The target is a stretch of a WD40 repeat domain-containing protein from a Candidatus Poseidoniales archaeon. Its binding site lies almost entirely on beta strands, and the binder is a nanobody of 121 residues.

Target sequence: MVSVAISTDGEYIAAGSRDQKIYLFNKNSSTPLWNYFTGRLVWTVSISADGEYIAAGSYDDKVYLFGKDSSTPLWSYTTGSDVISVAISANG

Starting nanobody: QVQLQESGGGLVQPGGSLRLSCAASGRTSSDSPYSWFRQAPGKEREFVAVAFFGYGVAFYADSVQGRFTVSRDDAKNTVYLQMNSLKPEDTAVYYCAIERRLPRGGLQAYWGQGTQVTVSA

Modelled complex:
Amino acid sequence: MVSVAISTDGEYIAAGSRDQKIYLFNKNSSTPLWNYFTGRLVWTVSISADGEYIAAGSYDDKVYLFGKDSSTPLWSYTTGSDVISVAISANG
Amino acid sequence: QVQLQESGGGLVQPGGSLRLSCAASGRTSSDSPYSWFRQAPGKEREFVAVAFFGYGVAFYADSVQGRFTVSRDDAKNTVYLQMNSLKPEDTAVYYCAIERRLPRGGLQAYWGQGTQVTVSA
């Protein structure tokens, strides 16, 4: 795992990995709730305080936004850059 | 259908701050991402930030992380880029953009005309 983020209530753990995947875990299981393959290294992940949204950056020049219940991205946005940091605000 | 106009650029000393504005006219949706790009003379346009305001998420180029912040005023249909701790390498024309999902599928991007930021010792 290259990057790990935990929701404020500790219920959800997002991870980015050298295996080119984004993972979401519930704290009570070592089996992922889901994963998503990007095709490149995922070096940064973040999760909202309530655990509802997961954000990730990948060396595929894209950023990804997920809801907690699906491995299908809400958005996939091409930045043209592989050097990106993610921030989640409390109120948008 | 969407027109964007940037403002707030200017000349500033290193370490200074500026706030850029991006006023949108026309129909926008709450889940559309707003972004900032910049282009320095002789260089390709580069990504600065993108915000998904409906989801409370923003992404920043590492070169600006911690110094730049994107925000929105819904009442004015205006997005801001707050730029702090400015450096000479931040000198560029700054563009805002929005992407919208098309009803039949696909995405359409709309771009502003740009505003000049110059950071000079």

Every structure and binding outcome here comes from computation, and none has been measured. Residues are numbered sequentially along each chain, without an antibody numbering scheme. Each mutant is made from the working design, meaning the best so far, and is compared with it.

## F52D/Y55R/F59R/R101Y

In the nanobody's CDR2 loop, F52 rests against target L65, W75 and Y77, Y55 against target Y53, L65 and L74, and F59 against target A55, A56, V63 and V86. In CDR3, R101 touches target W75 and hydrogen-bonds to the backbone of L74. Does F52D/Y55R/F59R/R101Y make the association less stable?

Yes, it is predicted to be far less stable, and no reliable bound arrangement emerges. Placing three charges against a largely nonpolar surface is a likely cause, though no single swap can be blamed.

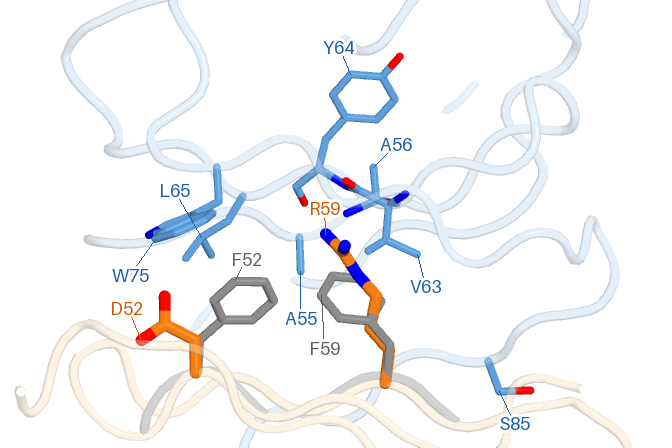
F59R and F52D laid onto the earlier design's pose, with old side chains gray, new ones orange and target residues, including V63, L65 and W75, blue. Each close-up shows one of several predicted models, with close polar atoms joined by dashes; some don't hold up in repeat predictions, and the text doesn't count them.

## P33N/Y55G/V57R/F59L

P33 in CDR1 meets target W75 and Y77, while V57 in CDR2 meets target L65 and I88. Here both change, along with the binder's Y55 and F59 rings. Is P33N/Y55G/V57R/F59L tolerated without loss of affinity?

No, predicted affinity falls steeply, and the nanobody cannot be placed with confidence. Together the swaps remove nonpolar bulk and add polar groups, which probably undermines the packing.

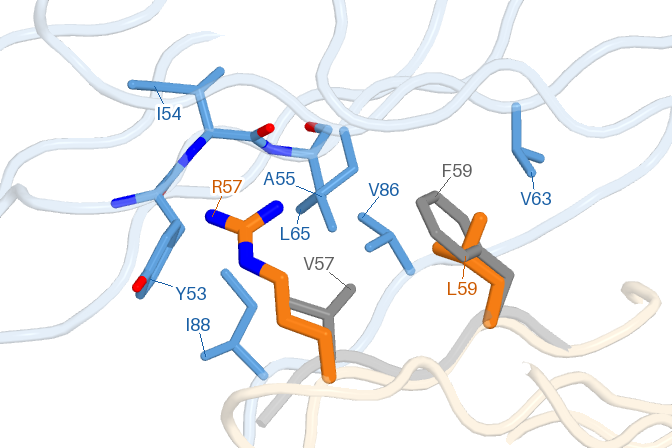
F59L and V57R laid onto the earlier design's pose, near target A55, V63, L65 and I88.

## F52V

This swap keeps binder position 52 hydrophobic but removes the ring that lies against target L65, W75 and Y77. True or false: F52V strengthens binding.

False; modelled binding gets much weaker, leaving no trustworthy pose to inspect. Valine is short and branched, so it probably cannot cover the surface that a flat ring does.

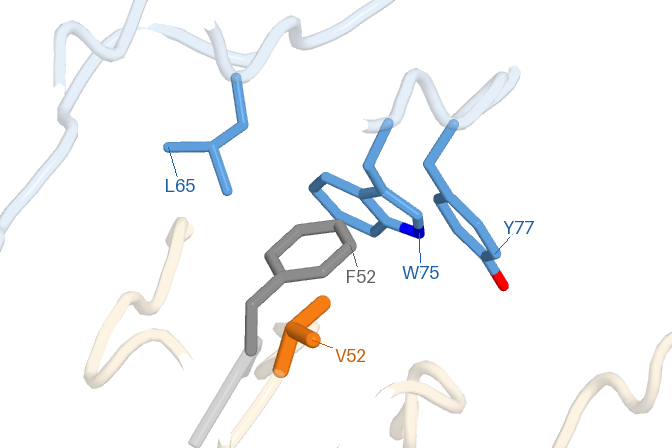
F52V beside target L65, W75 and Y77.

## V57T

Threonine has nearly the shape of the binder's V57, which touches target L65 and I88, but a hydroxyl replaces one methyl. Would you expect V57T to raise binding?

It doesn't; it lowers predicted binding sharply, and the pose becomes uncertain. A plausible reason is that the hydroxyl must give up water without finding a hydrogen-bond partner on those hydrocarbon side chains.

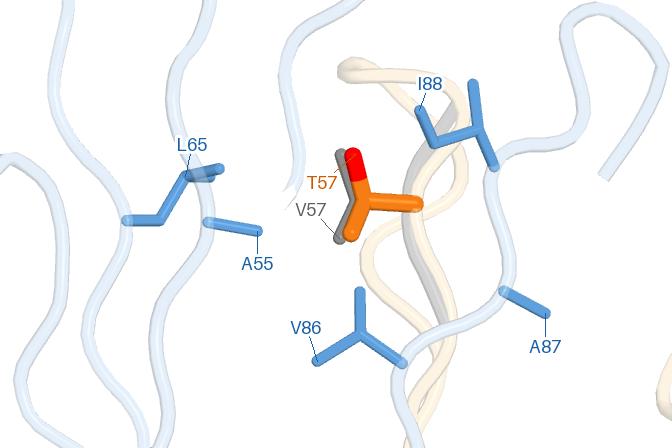
V57T with target L65, V86 and I88.

## F52R/F59I

Binder F52 loses its ring beside target W75 and Y77, and binder F59 loses its ring beside target V63 and V86. Is binding diminished in the F52R/F59I mutant?

Yes, it is predicted to be greatly diminished, with no dependable pose. The valine result makes position 52 a suspect, but the isoleucine may contribute too. The starting nanobody remains the working design.

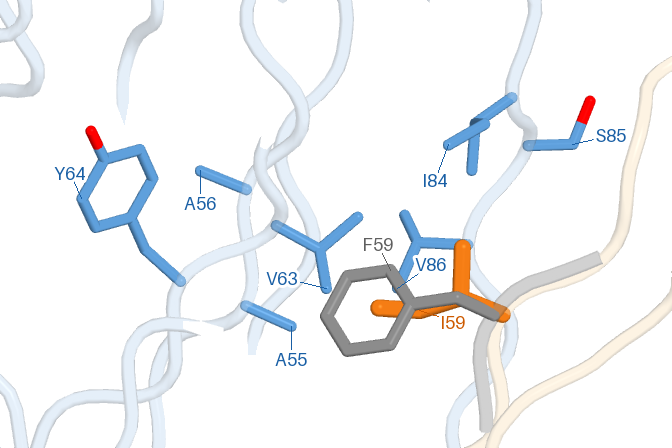
F59I laid onto the earlier design's pose, among target A55, A56, V63 and V86.

## S32A/P33A/A58M/A109T

In CDR1, S32 only grazes target W75, while P33 sits against target W75 and Y77. A58 in CDR2 pairs its backbone with that of target A87, and A109 in CDR3 makes no lasting contact. Does S32A/P33A/A58M/A109T destabilize the association?

No, the computed association becomes more stable, and all four swaps enter the working design. Each position keeps its former contacts, while binder D31 now hydrogen-bonds to target W75 through its side chain instead of its backbone. Losing the proline may let CDR1 settle differently, but the gain cannot be assigned to one swap.

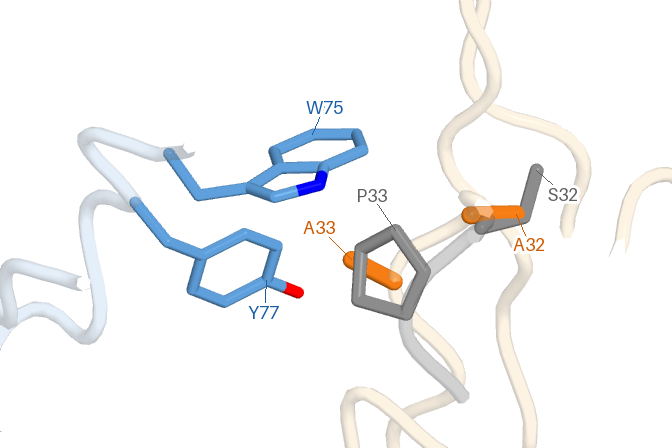
P33A and S32A next to target W75 and Y77.

## R101K

The binder's R101 leans on target W75 and donates a hydrogen bond to the backbone of L74. Is R101K tolerated without loss of affinity?

Yes, predicted affinity is about the same. Lysine keeps both interactions, presumably because it also offers a long chain ending in a positive hydrogen-bond donor. With no clear gain, the working design keeps arginine.

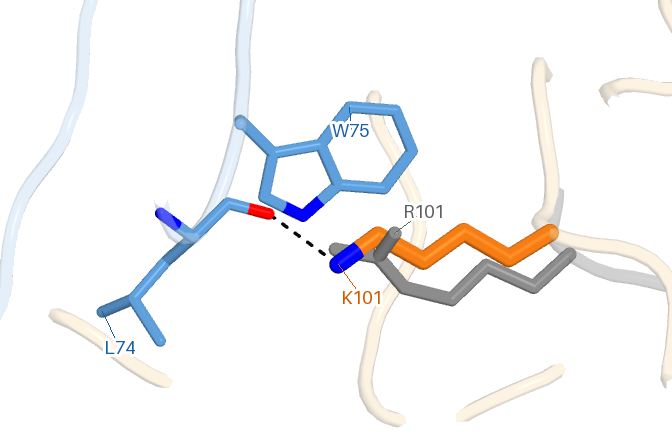
R101K beside target L74 and W75.

## F52W/Y55R/M58W/F59L

Binder F52 and Y55 share target L65, and binder M58 pairs with the backbone of target A87. In the working design, F59 contacts target A55, V63, I84 and V86. True or false: F52W/Y55R/M58W/F59L strengthens binding.

False; binding is predicted to be far weaker, and no convincing complex forms in the model. Two bulkier residues, a new charge and a lost ring may be too much rearrangement for CDR2.

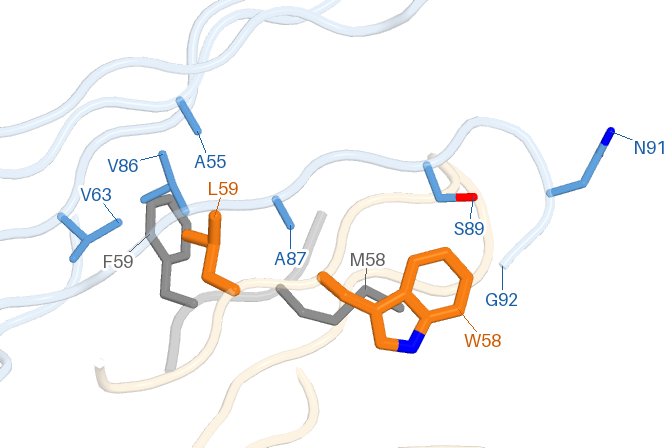
F59L and M58W with target A55, V63, V86 and A87.

## F59M

Here a flexible, nonpolar chain replaces the binder's F59 ring against target A55, V63, I84 and V86. Does F59M raise binding?

It doesn't; it lowers modelled binding. Methionine still reaches target A55, V63 and V86, and trades I84 for L65. However, binder G56, M58 and Y60 lose their backbone hydrogen bonds to target S89, A87 and S85, respectively. These bonds join the two proteins like neighboring strands of a sheet, so the ring may help hold that pairing in place.

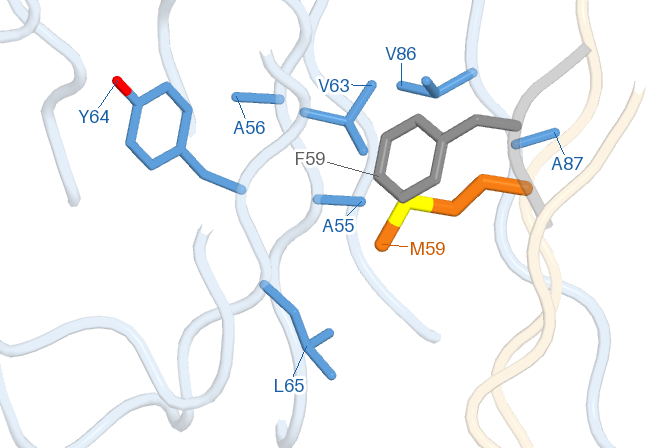
F59M among target A55, V63, L65 and V86.

## G56S

Binder G56 lies at one end of the paired strand, bonded through its backbone to target S89. Is binding diminished in the G56S mutant?

Yes, the prediction is a large loss. Serine keeps the backbone pairing and nestles against target S89, but contacts vanish elsewhere: binder D31 and E99 let go of target W75, and binder F52 leaves target L65. Glycine may allow a loop shape that is hard to keep with a side chain attached.

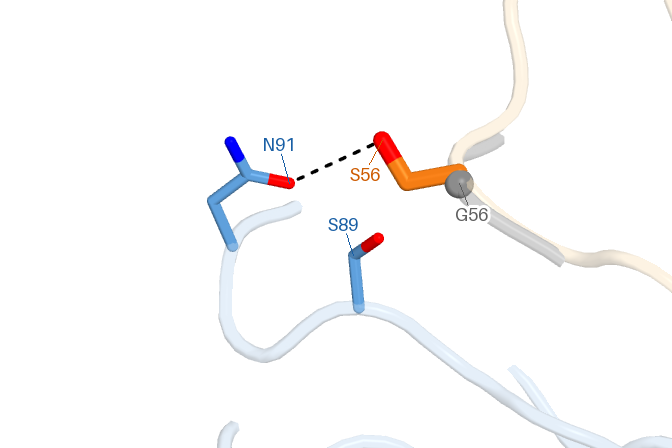
G56S near target S89 and N91.

## G56T

The same binder glycine, opposite target S89, now becomes a branched residue with a hydroxyl. Does G56T make the association less stable?

Yes, much less stable in the computed complex. Threonine keeps the backbone pairing and makes a side-chain hydrogen bond to target S89, yet the same contacts with target W75 and L65 disappear. A local bond apparently cannot repay a disturbance across the interface.

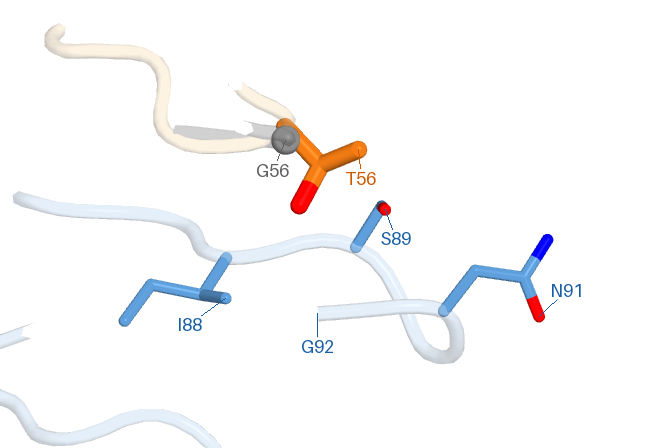
G56T with target I88, S89 and N91.

## S29L/E99K

S29 in CDR1 has no steady partner on the target, whereas E99 in CDR3 lies against target W75 and Y77. Can the nanobody take S29L/E99K without losing affinity?

Yes, and predicted affinity even improves, so both swaps are carried forward. L29 stays clear of the target, and K99 touches the same two rings. A positive charge can interact favorably with aromatic faces, which might explain the gain, but neither swap is tested alone.

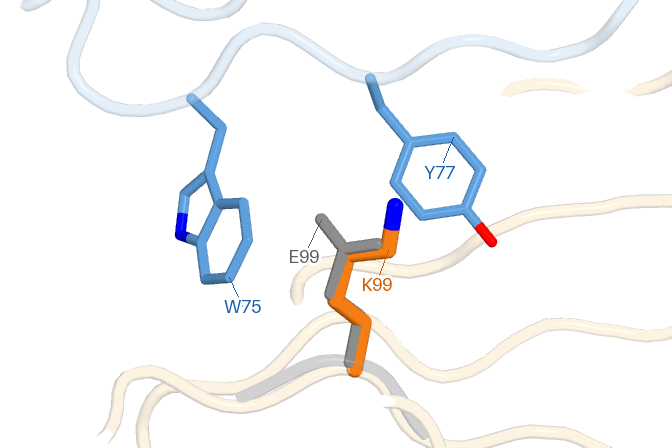
E99K against target W75 and Y77.

## F52I

Isoleucine offers one more carbon than valine to replace binder F52 against target L65, W75 and Y77. True or false: F52I strengthens binding.

False; expected binding drops a long way, and the pose is unresolved. The extra carbon seems a poor substitute for a broad aromatic face.

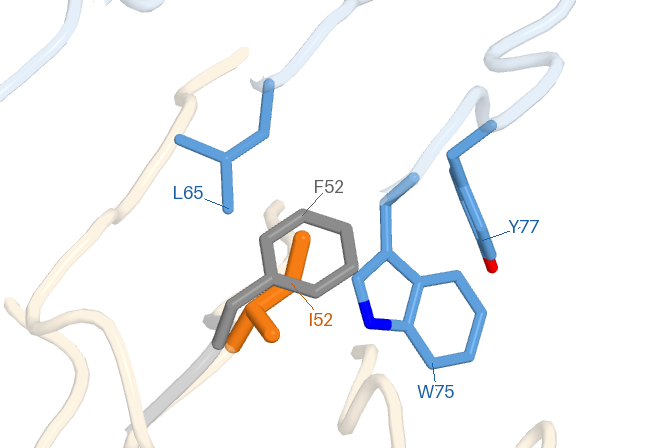
F52I alongside target L65, W75 and Y77.

## F52S/F53W/G54P/R101Q

Binder F52 and R101 both touch target W75. In CDR2, F53 just brushes target G92, and G54 has no regular contact. Will F52S/F53W/G54P/R101Q raise binding?

It won't; predicted binding is far lower, with no credible placement on the target. Losing the F52 ring could be enough, although the other swaps, including a backbone-restricting proline, may add to the cost.

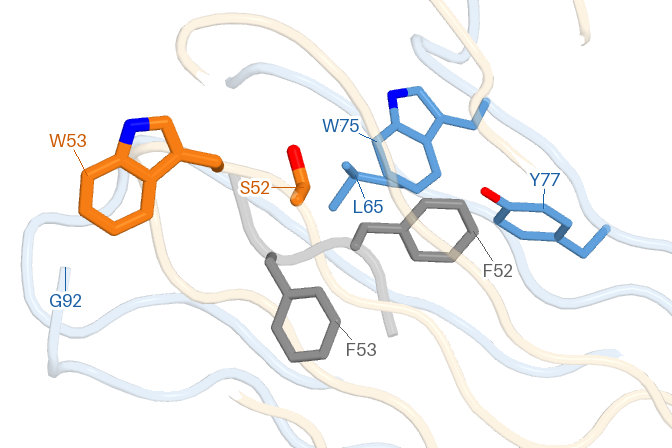
F52S and F53W with target L65, W75, Y77 and G92.

## D31N/Y55V

Binder D31 hydrogen-bonds to target W75, and binder Y55 spans target Y53, L65 and L74. Is binding diminished in the D31N/Y55V mutant?

Yes, modelled binding is severely diminished. N31 loses the hydrogen bond and scarcely reaches target W75, while V55 keeps target Y53 and L65 but misses L74. Either loss could matter, since asparagine is a weaker acceptor than aspartate and valine has less reach than tyrosine.

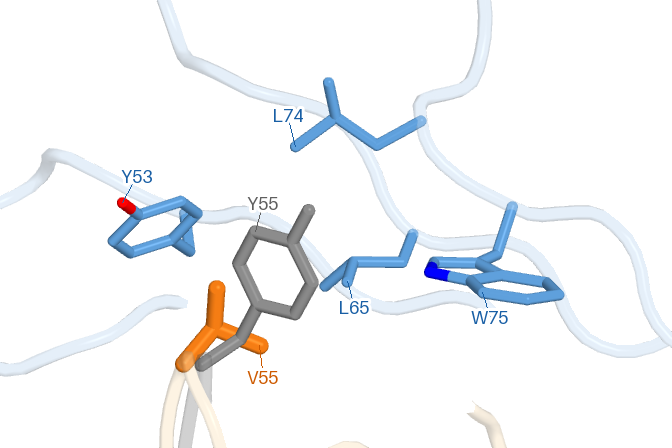
Y55V near target Y53, L65 and L74.

## G54L

G54 sits in CDR2 between the contacting residues F52 and Y55, without consistently touching the target itself. Does G54L make the association less stable?

No, it is predicted to become more stable, and L54 joins the working design. Leucine makes no steady target contact either, so the contacts do not explain the gain. Two glycines in one loop can evidently respond very differently to a swap.

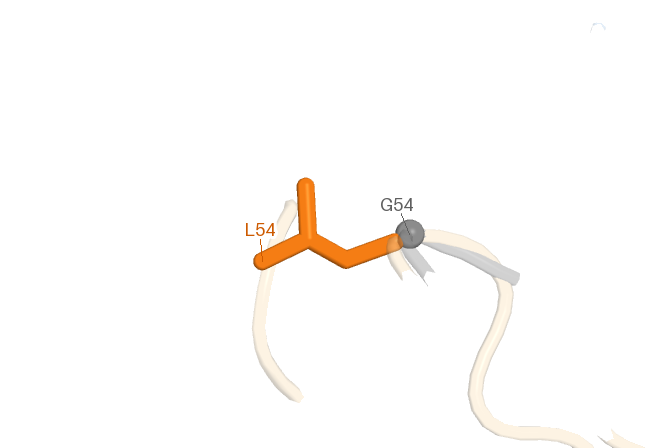
G54L, with no target residue close enough to be drawn.

## F52L

Leucine branches at the same carbon as phenylalanine, making it a closer mimic of binder F52 against target L65, W75 and Y77. Is F52L tolerated without loss of affinity?

No, a great deal of predicted affinity is lost. L52 holds target L65 and W75 but no longer reaches Y77. Binder Y55 picks up target W75, while binder D62 slips off target I84. As with valine and isoleucine, an aliphatic chain seems unable to bridge the whole patch.

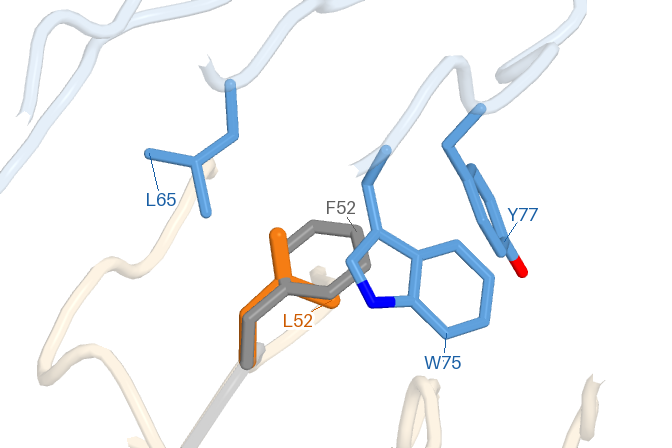
F52L facing target L65, W75 and Y77.

## F52W/R101M

This mutant enlarges the binder's F52 ring beside target L65, W75 and Y77, and replaces binder R101, which bonds to the backbone of target L74. True or false: F52W/R101M strengthens binding.

False; computed binding is much weaker. W52 keeps its neighbors and adds target V63, and binder F59 gains target A56. M101 still touches target W75 but loses the hydrogen bond, and binder K99 comes away from that tryptophan. The missing bond, crowding by the larger ring, or both may outweigh the added packing.

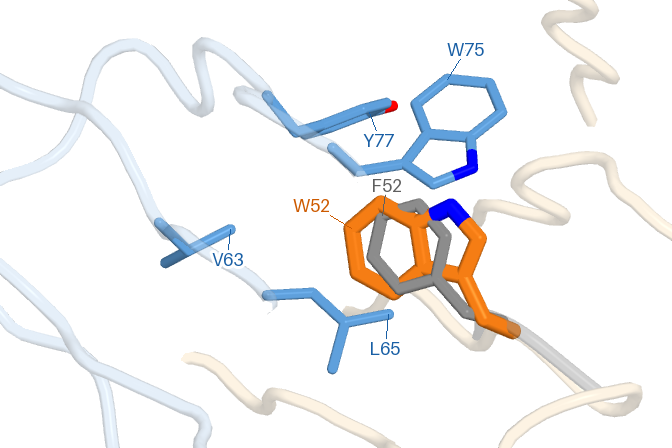
F52W with target V63, L65, W75 and Y77.

## Y55F/R101K

Binder Y55, lying on target Y53, L65 and L74, loses its hydroxyl. Binder R101, beside target L74 and W75, again becomes lysine. Does Y55F/R101K raise binding?

It doesn't; it lowers predicted binding, although both positions keep their contacts. R101K alone is neutral in an earlier working design, which points tentatively to the missing hydroxyl, but the contacts offer no explanation.

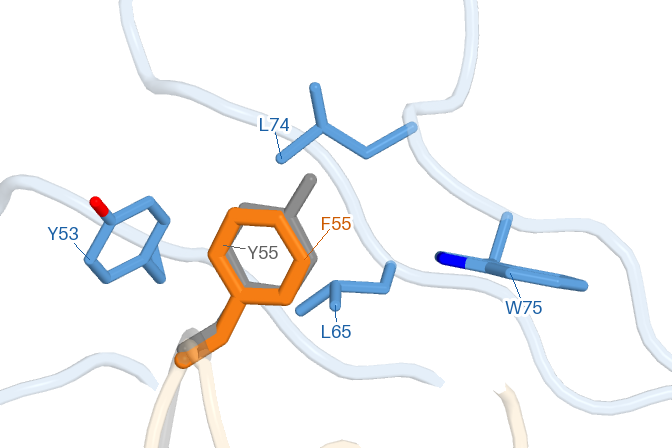
Y55F beside target Y53, L65 and L74.

## What this target wants

The best design carries S29L/S32A/P33A/G54L/A58M/E99K/A109T. It is predicted to bind far better than the starting nanobody, with a confidently modelled interface.

Final sequence: QVQLQESGGGLVQPGGSLRLSCAASGRTLSDAAYSWFRQAPGKEREFVAVAFFLYGVMFYADSVQGRFTVSRDDAKNTVYLQMNSLKPEDTAVYYCAIKRRLPRGGLQTYWGQGTQVTVSA

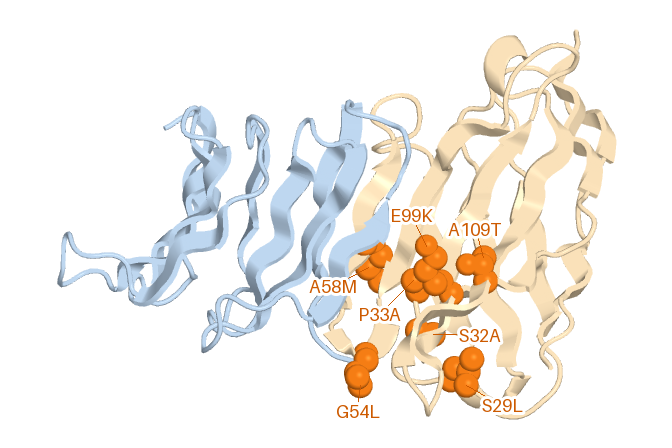
The whole final complex, with the target pale blue, the binder pale orange and side chains that differ from the start as orange spheres.

The predictions favor a binder that pairs with the target's strand, with backbone hydrogen bonds from binder G56, M58, Y60 and D62 to target S89, A87, S85 and V83. Beside that strand they favor closely fitted nonpolar and aromatic side chains on the binder: phenylalanine at 52 to bridge target L65, W75 and Y77, valine at 57, phenylalanine at 59, and probably tyrosine at 55.

Around target W75 and Y77, the favored binder offers a hydrogen-bond acceptor at 31, alanine at 33 and lysine at 99, though the evidence for these comes from combined swaps. At binder position 101, either arginine or lysine reaches the backbone of target L74.

The predictions argue against giving the binder an aliphatic residue at 52, serine or threonine at 56, a polar group at 57 or methionine at 59. The predicted gains come from mutants that leave this CDR2 core intact and alter the positions around it.